Editing a minibinder against 2'-deoxynucleoside 5'-phosphate N-hydrolase 1

A tryptophan on a helix is the most distinctive residue of this site on the target, 2'-deoxynucleoside 5'-phosphate N-hydrolase 1. The binder is a 71-residue, three-helix protein that lays its first helix across the site.

Target sequence: MKIYVCHSSGFDFRKELYEPIRNSFLNTKHEFIFPHEKSNEVFNSKEVIPTCDLVIAEISYPSTGLGIELGWANKDKKRIVLIYRKGSKVSRSLRIVSNDFTEYSNEKDLIKKLESALK

Starting binder: GKSPYNFNDPEYAEAVITGLRAIVQFMEDVQDPALTEEENERKIRLMKEFIEAYDRGDAARMQEIFDEMFQ

Predicted starting complex, target first:
Amino acid sequence: MKIYVCHSSGFDFRKELYEPIRNSFLNTKHEFIFPHEKSNEVFNSKEVIPTCDLVIAEISYPSTGLGIELGWANKDKKRIVLIYRKGSKVSRSLRIVSNDFTEYSNEKDLIKKLESALK
Amino acid sequence: GKSPYNFNDPEYAEAVITGLRAIVQFMEDVQDPALTEEENERKIRLMKEFIEAYDRGDAARMQEIFDEMFQ
């Protein structure tokens, strides 16, 4: 599948999200689109999200940009998988865009949970 | 581009408002850790004003607020 990954910038997303996925077998099975893998420049997610089969949203921390991308994905009727770290305070308001909430406890569990969700 | 967002387009406006409604409460409860407290309060206020402008059909005001939100 072609999978868009959106998240806030409030954590080390390259180390905690991008690298674990790139270093996993999931990277051989799917085409992951990481908007800030090589730079922090503004990414044209509005044009890219429509080309994807699925959106993964890391929602442990909120941001305005994350909300905008979720709105675009929802309008395009994309399947949205909401993932969050155990212990995070996550708002119920996100049910506006998806009911698919998946908790993960660590890097290894993140990959296990994504494997299950992406079947 | 740098986004000539067209809030006179009802599909575009609806997508943006859906996303902002989903995230505004979350930002009030937790805040974006990439921002200072003052920056978070400003973003939250602007998102609420954007939603109010949408509810009254004021596309021009929506555009002004959106541009300010992402300066």

All structures here are computed, and each edit's effect is inferred from how a model rates the interface, not from measurement. Each step edits the working design, the best so far, and is compared with it. Edited residues always belong to the binder.

1. What follows from A15→T, R21→M, I23→F and K43→A together? In the first helix, A15 rests against target W72 and K75, R21 grazes target S93 and I96, and I23 meets target P62, L66 and G67. K43, in the second helix, brushes target T64. Prediction: The effect is strongly negative, and the starting design stays. The model cannot place this binder reliably. Crowding at 15 or 23 is plausible, but no edit can be singled out.

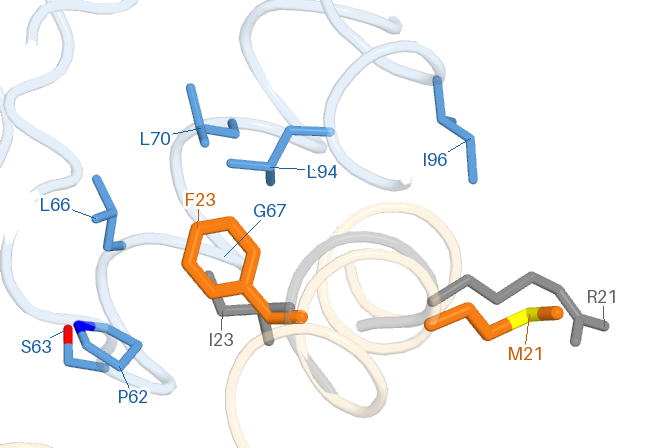
I23→F and R21→M near target P62, L66, G67 and I96, with old side chains gray, new ones orange and target residues blue. Each close-up shows one of several predicted models, with close polar atoms joined by dashes; a bond that most other predictions lack is treated as absent in the text.

2. What does F26→H do in the first helix, where the phenylalanine nestles among target I59, Y61, P62, V90, S91 and L94? Prediction: Binding is improved, and H26 enters the working design. Histidine keeps contact with target P62, S91 and L94 while hydrogen-bonding to S91 and the I59 backbone. Binder D29 also gains a hydrogen bond to target S91. The pocket probably suits a ring that can satisfy its polar groups, which phenylalanine cannot.

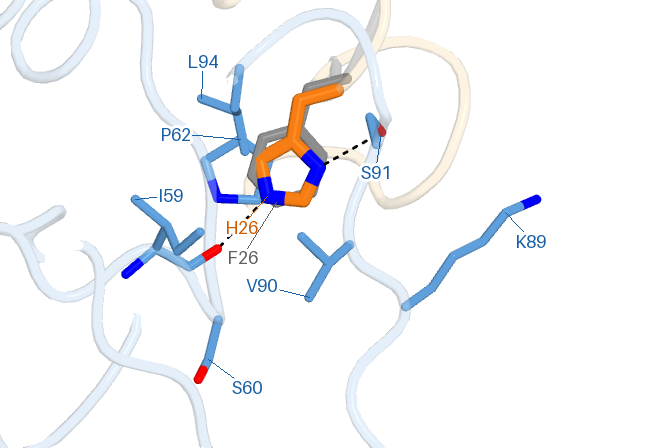
F26→H among target I59, P62, S91 and L94.

3. Y12, early in the first helix, leans on target K46 and W72. How does Y12→I fare? Prediction: The edit is advantageous and is carried forward. Isoleucine touches the same residues, so the contacts alone do not explain the gain. A compact, branched hydrocarbon may fit beside the tryptophan more comfortably than a long aromatic side chain.

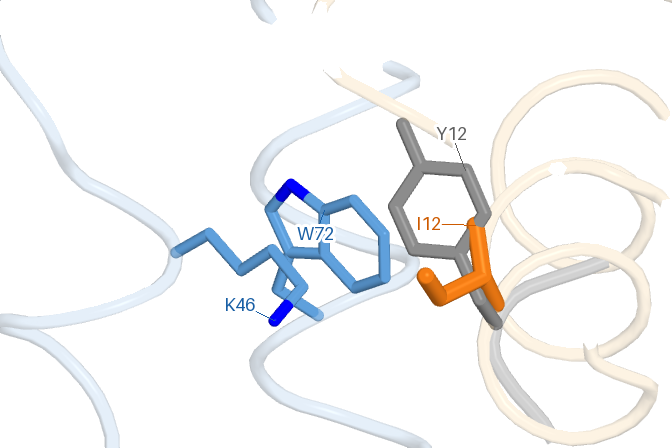
Y12→I beside target K46 and W72.

4. What is the effect of L20→Q, at a first-helix leucine lying against target I68? Prediction: Binding is essentially unchanged, and L20 stays. Glutamine gives up that contact and hydrogen-bonds to the backbone of target T64, which binder K43 now touches more fully. The polar gain may roughly offset the hydrophobic loss.

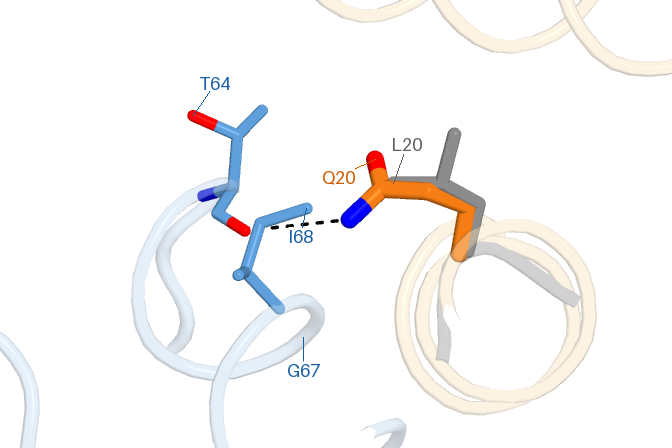
L20→Q near target T64, G67 and I68.

5. How do E11→D, L20→S, A22→Q and V30→P combine? E11 skims target K75, and L20 meets target I68. A22 lies against target I96 and V97, its backbone hydrogen-bonded to target S93. V30, in the loop after the first helix, touches target P62 and K89. Prediction: The set is severely damaging and is dropped. No dependable bound arrangement emerges. Glutamine may be too large at 22, although the other edits could contribute.

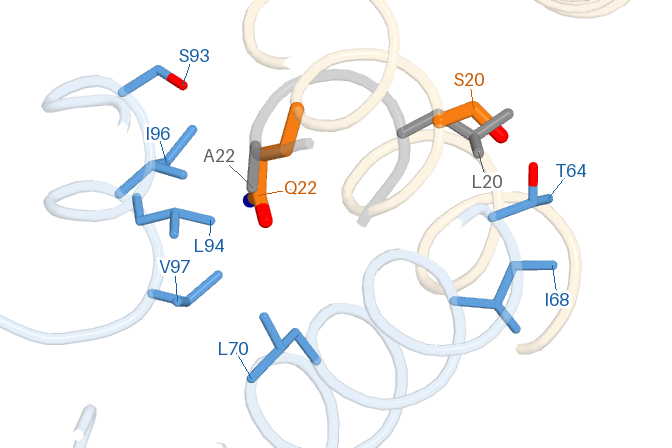
A22→Q and L20→S near target I68, S93, I96 and V97.

6. What about A22→F alone, where the alanine's backbone bonds to target S93 and its methyl group faces target I96 and V97? Prediction: Binding is greatly reduced, so A22 remains. Phenylalanine keeps the same partners and the backbone bond, leaving the loss unexplained by contacts. One inference is that the helix sits too close to the target here to accommodate a ring easily.

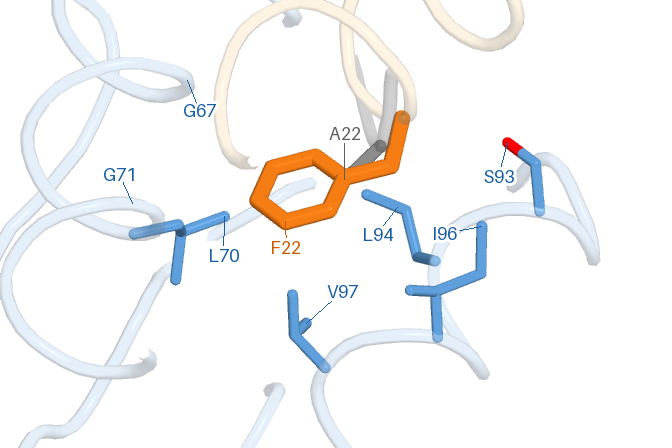
A22→F beside target S93, I96 and V97.

7. What comes of E11→A, A15→V, V16→L and T18→F, all in the first helix? E11 brushes target K75, A15 meets target W72 and K75, V16 touches target W72, and T18 touches target N74. Prediction: The effect is heavily negative, and none is kept. A11 has no lasting contact, while V15 additionally reaches target G71, L16 target I68, and F18 target I96 and V97. Binder I12 loses target K46, and A22 loses target V97. The combined bulk may shift the helix despite the added contacts.

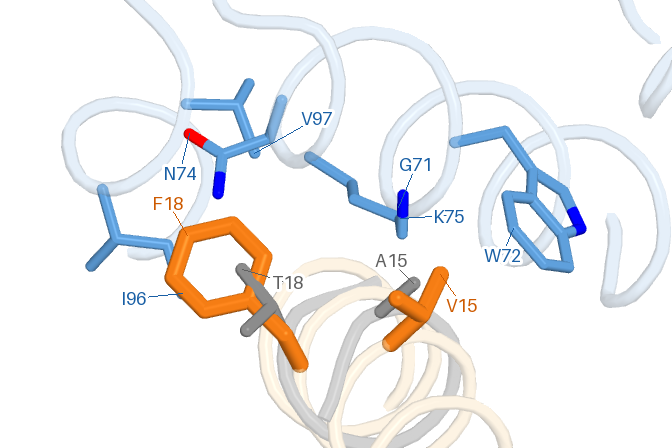
A15→V and T18→F near target G71, W72, N74, K75 and I96.

8. What results from K2→Y, P4→D, Q25→E and E49→K? K2 and P4, in the opening loop, and E49, in the second helix, make no lasting target contact. Q25, in the first helix, rests on target S93. Prediction: The effect is positive, and all four join the working design. Y2 and neighbouring binder Y5 now meet target I68, while binder V16 and L20 lose contacts. D4 forms a salt bridge with target K46. E25 touches target S91 and hydrogen-bonds to S93 and its backbone, and K49 stays clear of the target. Recruiting the loop may help, but the credit cannot be divided.

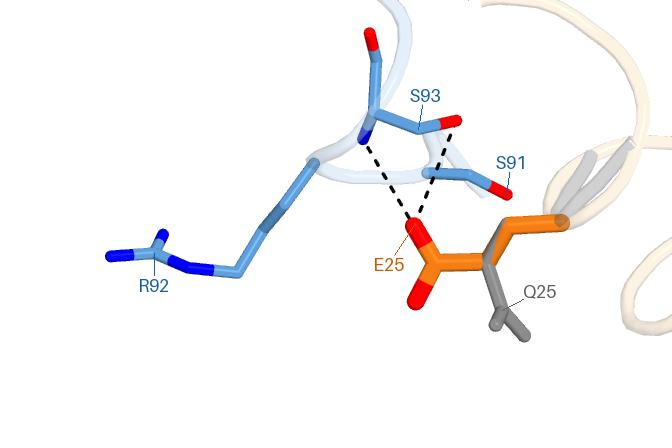
Q25→E beside target S91, R92 and S93.

9. How does the design respond to G1→S, A15→T, T18→E and Q31→D? The loop residues G1 and Q31 graze target V42 and P62, respectively. A15 sits against target W72 and K75, and T18 against target N74. Prediction: Binding is sharply reduced, and the set is discarded. S1 changes little, D31 loses contact, T15 extends to target G71, and E18 hydrogen-bonds to target N74. Binder E25 loses its bond to the target S93 backbone. Enlarging position 15 is again a suspect, though not isolated.

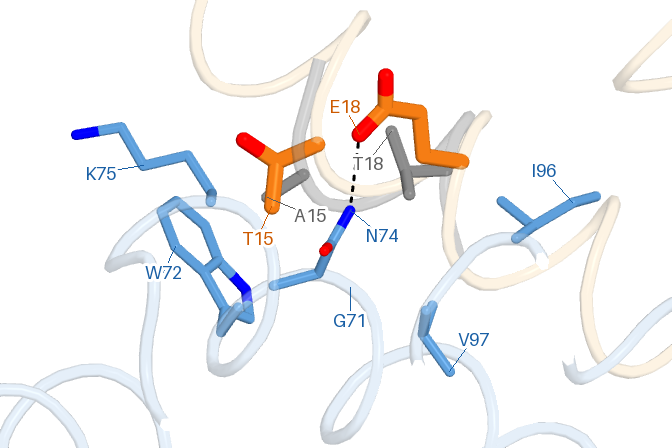
A15→T and T18→E near target G71, W72, N74 and K75.

10. What happens with Y5→F, I12→L, A22→M and F70→L? Y5 touches target K46, I68 and W72, hydrogen-bonding to the last. I12 meets target K46 and W72, A22 meets target S93, I96 and V97, and third-helix F70 covers target T64 and I68. Prediction: The combination is highly damaging and is not kept. F5 loses the hydrogen bond and target I68, L12 retains only faint contact, binder L70 disengages, and the D4 salt bridge disappears. M22 reaches further, to target L70 and L94. Crowding there and a looser hold around target W72 may both matter.

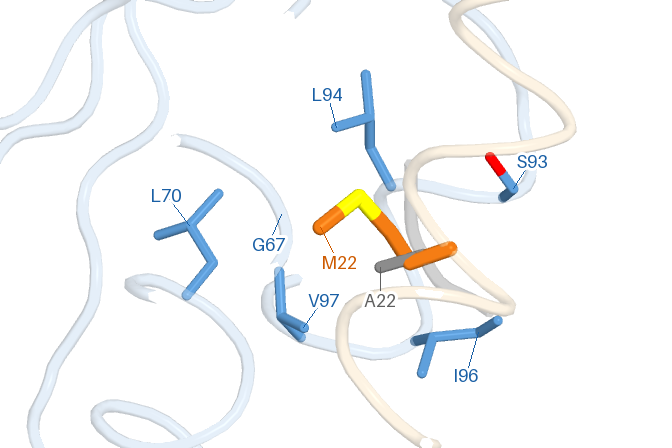
A22→M among target L70, L94, I96 and V97.

11. M47, in the second helix, only skims target T64. What does M47→Q change? Prediction: The edit is tolerated without a clear gain, so M47 stays. Glutamine hydrogen-bonds to target T64, while binder E25 loses target S91 and its bond to the S93 backbone. A hydrogen bond at the edge of an interface may do little more than replace one with water.

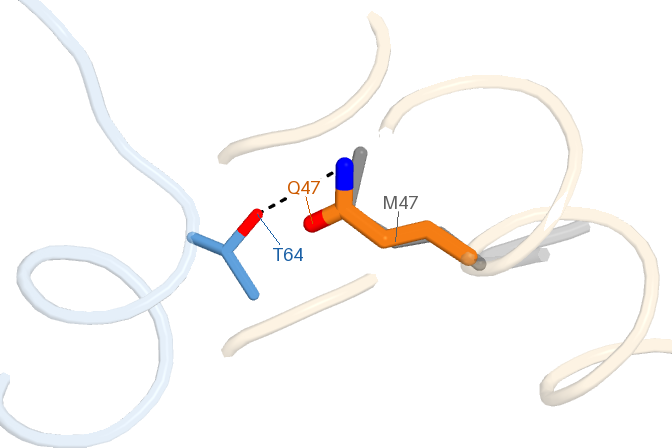
M47→Q next to target T64.

12. What is the outcome of D29→L at the end of the first helix, where the aspartate forms a salt bridge with target K89 and a hydrogen bond with target S91? Prediction: Binding is about the same, and D29 is retained. Leucine rests against both residues, and binder H26 switches its bond from the side chain of target S91 to its backbone. Nonpolar contact with the lysine's long stem may compensate for the lost charge pair.

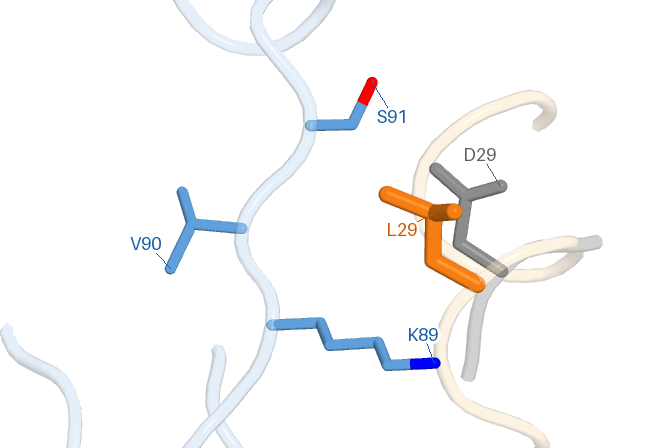
D29→L beside target K89, V90 and S91.

13. How does K43→P play out in the second helix, where the lysine has only glancing contact with target T64? Prediction: The effect is neutral, and K43 stays. Proline's contact is equally faint, and binder D29 loses its salt bridge to target K89. Proline can disrupt a helix, but this position lies toward the helix's start and away from the interface's centre, which may soften the effect.

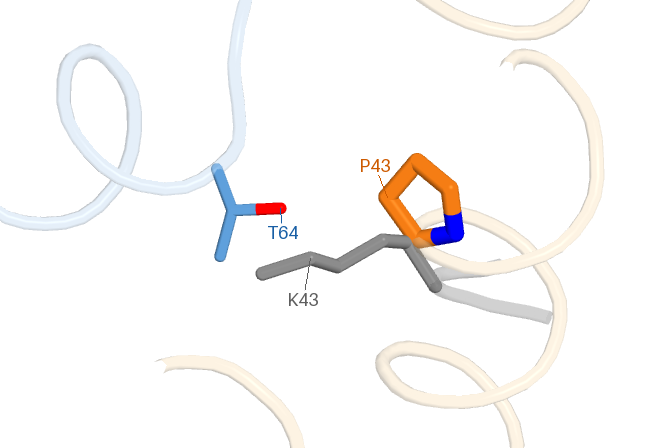
K43→P near target T64.

14. What does A15→E do by itself, given that the alanine sits against target W72 and K75? Prediction: The effect is strongly negative, and A15 remains. Glutamate gains a salt bridge with target K46 and a hydrogen bond to target W72. However, binder D4 loses its own bridge to that lysine, and binder Y2 and Y5 leave target I68. The larger side chain appears to displace the opening loop. Limited room would also fit the threonine and valine results at this position.

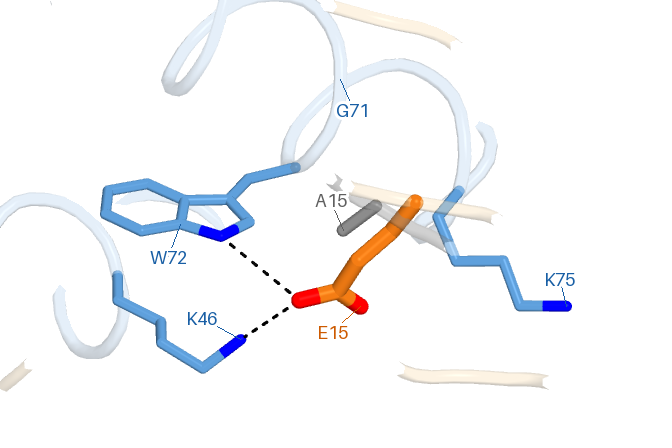
A15→E among target K46, G71, W72 and K75.

15. E25 touches target S91 and hydrogen-bonds to target S93 and its backbone. What follows from the shorter acid in E25→D? Prediction: Binding is effectively unchanged, and E25 stays. Aspartate still touches target S93 but makes none of those hydrogen bonds. They seem to contribute little, which suggests they were not the main source of the gain in step 8.

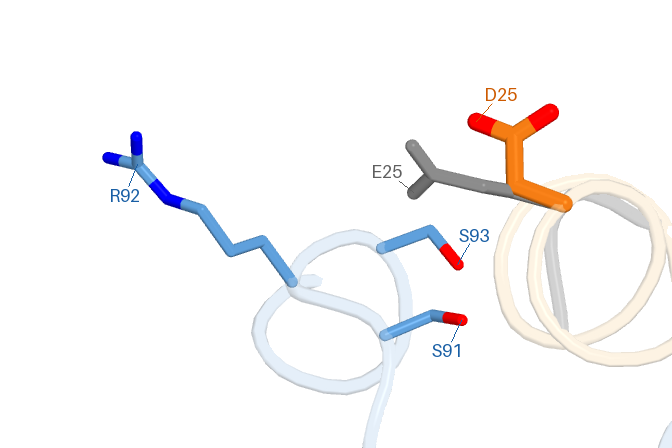
E25→D beside target S91, R92 and S93.

16. How does F70→L fare alone, replacing the third-helix ring that covers target T64 and I68? Prediction: The edit is tolerated but offers no advantage, so F70 is kept. Leucine makes no lasting contact, while binder M47 and M69 settle against target T64, perhaps filling in. This edit alone therefore does not account for the loss in step 10.

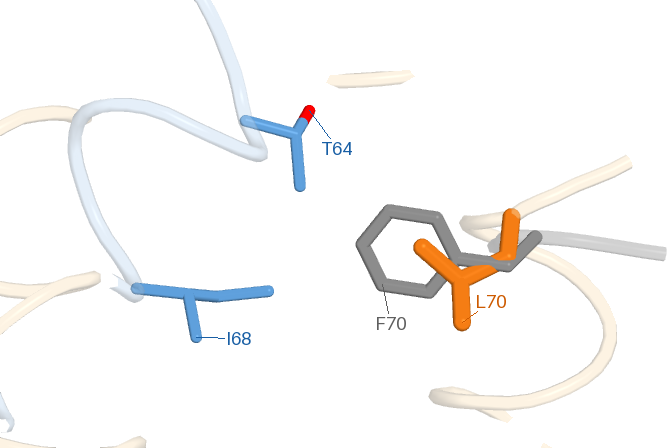
F70→L near target T64 and I68.

17. What do I12→E, V24→I, V30→G and D32→N do together? I12 meets target K46 and W72, and first-helix V24 has no lasting contact. In the following loop, V30 touches target P62 and K89, and D32 touches target P62 and S63. Prediction: Binding is reduced, and the working design stands. E12 forms a salt bridge with target K46 as binder D4 loses its own. I24 remains uninvolved, G30 only grazes target K89, and N32 touches target Y61 and bonds to the P62 backbone. Lost hydrophobic surface at 12 or 30 could be responsible.

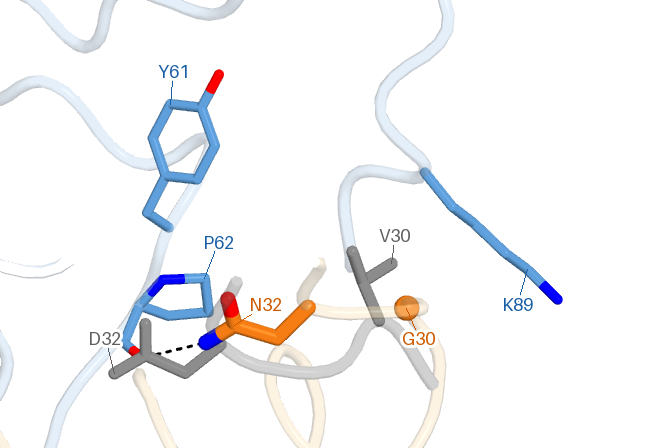
D32→N and V30→G near target Y61, P62 and K89, with the old binder laid onto the new pose.

18. What is the effect of I23→E, where the isoleucine fits against target P62, L66 and G67? Prediction: The edit is damaging, and I23 stays. Glutamate hydrogen-bonds to the backbone of target S63 and keeps P62 and G67, but loses L66. That bond probably does not repay the cost of placing a charge in a largely nonpolar hollow.

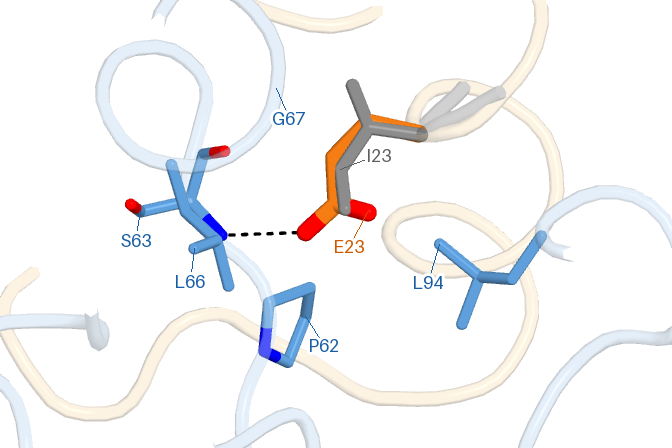
I23→E among target P62, S63, L66 and G67.

19. How does A22→E turn out, at the alanine that contacts target S93, I96 and V97? Prediction: Binding is much reduced, and the edit is dropped. Glutamate hydrogen-bonds to target S93 and touches I96 but loses V97, and binder E25 loses contacts with target S91 and S93. Glutamine, phenylalanine, methionine and glutamate here all appear in much poorer designs, so size seems the likeliest shared problem.

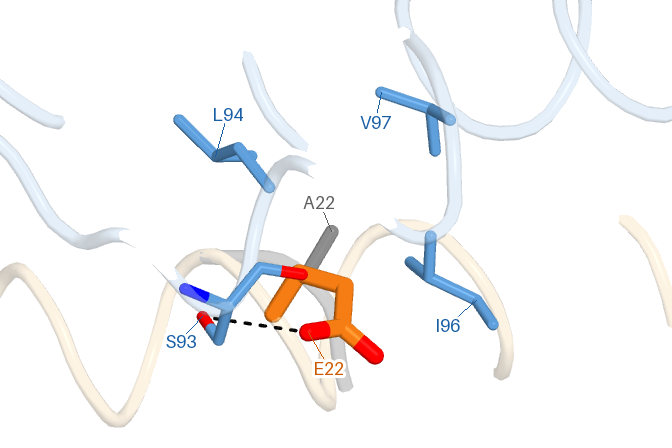
A22→E beside target S93, I96 and V97.

The best design overall comes from step 8 and carries K2→Y, P4→D, Y12→I, Q25→E, F26→H and E49→K. Its interface is modelled with confidence, and its predicted binding is greatly improved over the start.

Final binder: GYSDYNFNDPEIAEAVITGLRAIVEHMEDVQDPALTEEENERKIRLMKKFIEAYDRGDAARMQEIFDEMFQ

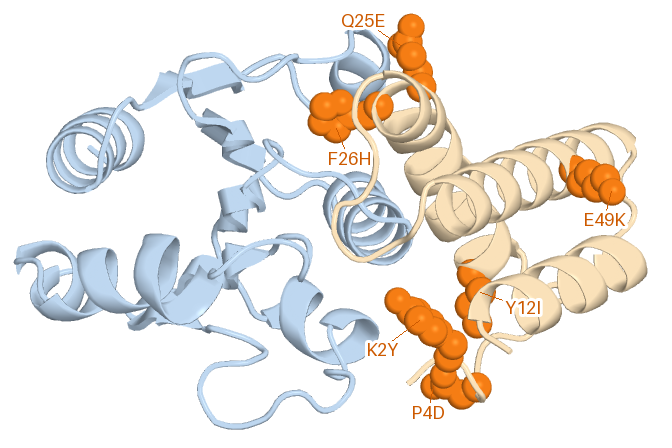
The whole final complex, with the target pale blue, the binder pale orange and side chains that differ from the start as orange spheres.

For this target, the predictions favor a closely seated first helix with alanine at binder position 15, against target W72 and K75, and at 22, against target I96 and V97. They favor isoleucine at 12 beside target K46 and W72, isoleucine at 23 against target P62, L66 and G67, and histidine at 26, bonding to target S91 and the I59 backbone. The best design also engages its opening loop, with tyrosines at 2 and 5 against target I68 and aspartate at 4 paired with target K46, although their separate contributions are untested.

Binder positions 20, 25, 29, 43, 47 and 70 each tolerate the single edit tried. The predictions argue against larger side chains at 15 or 22 and against an acid at 23, even when these bring new hydrogen bonds or salt bridges.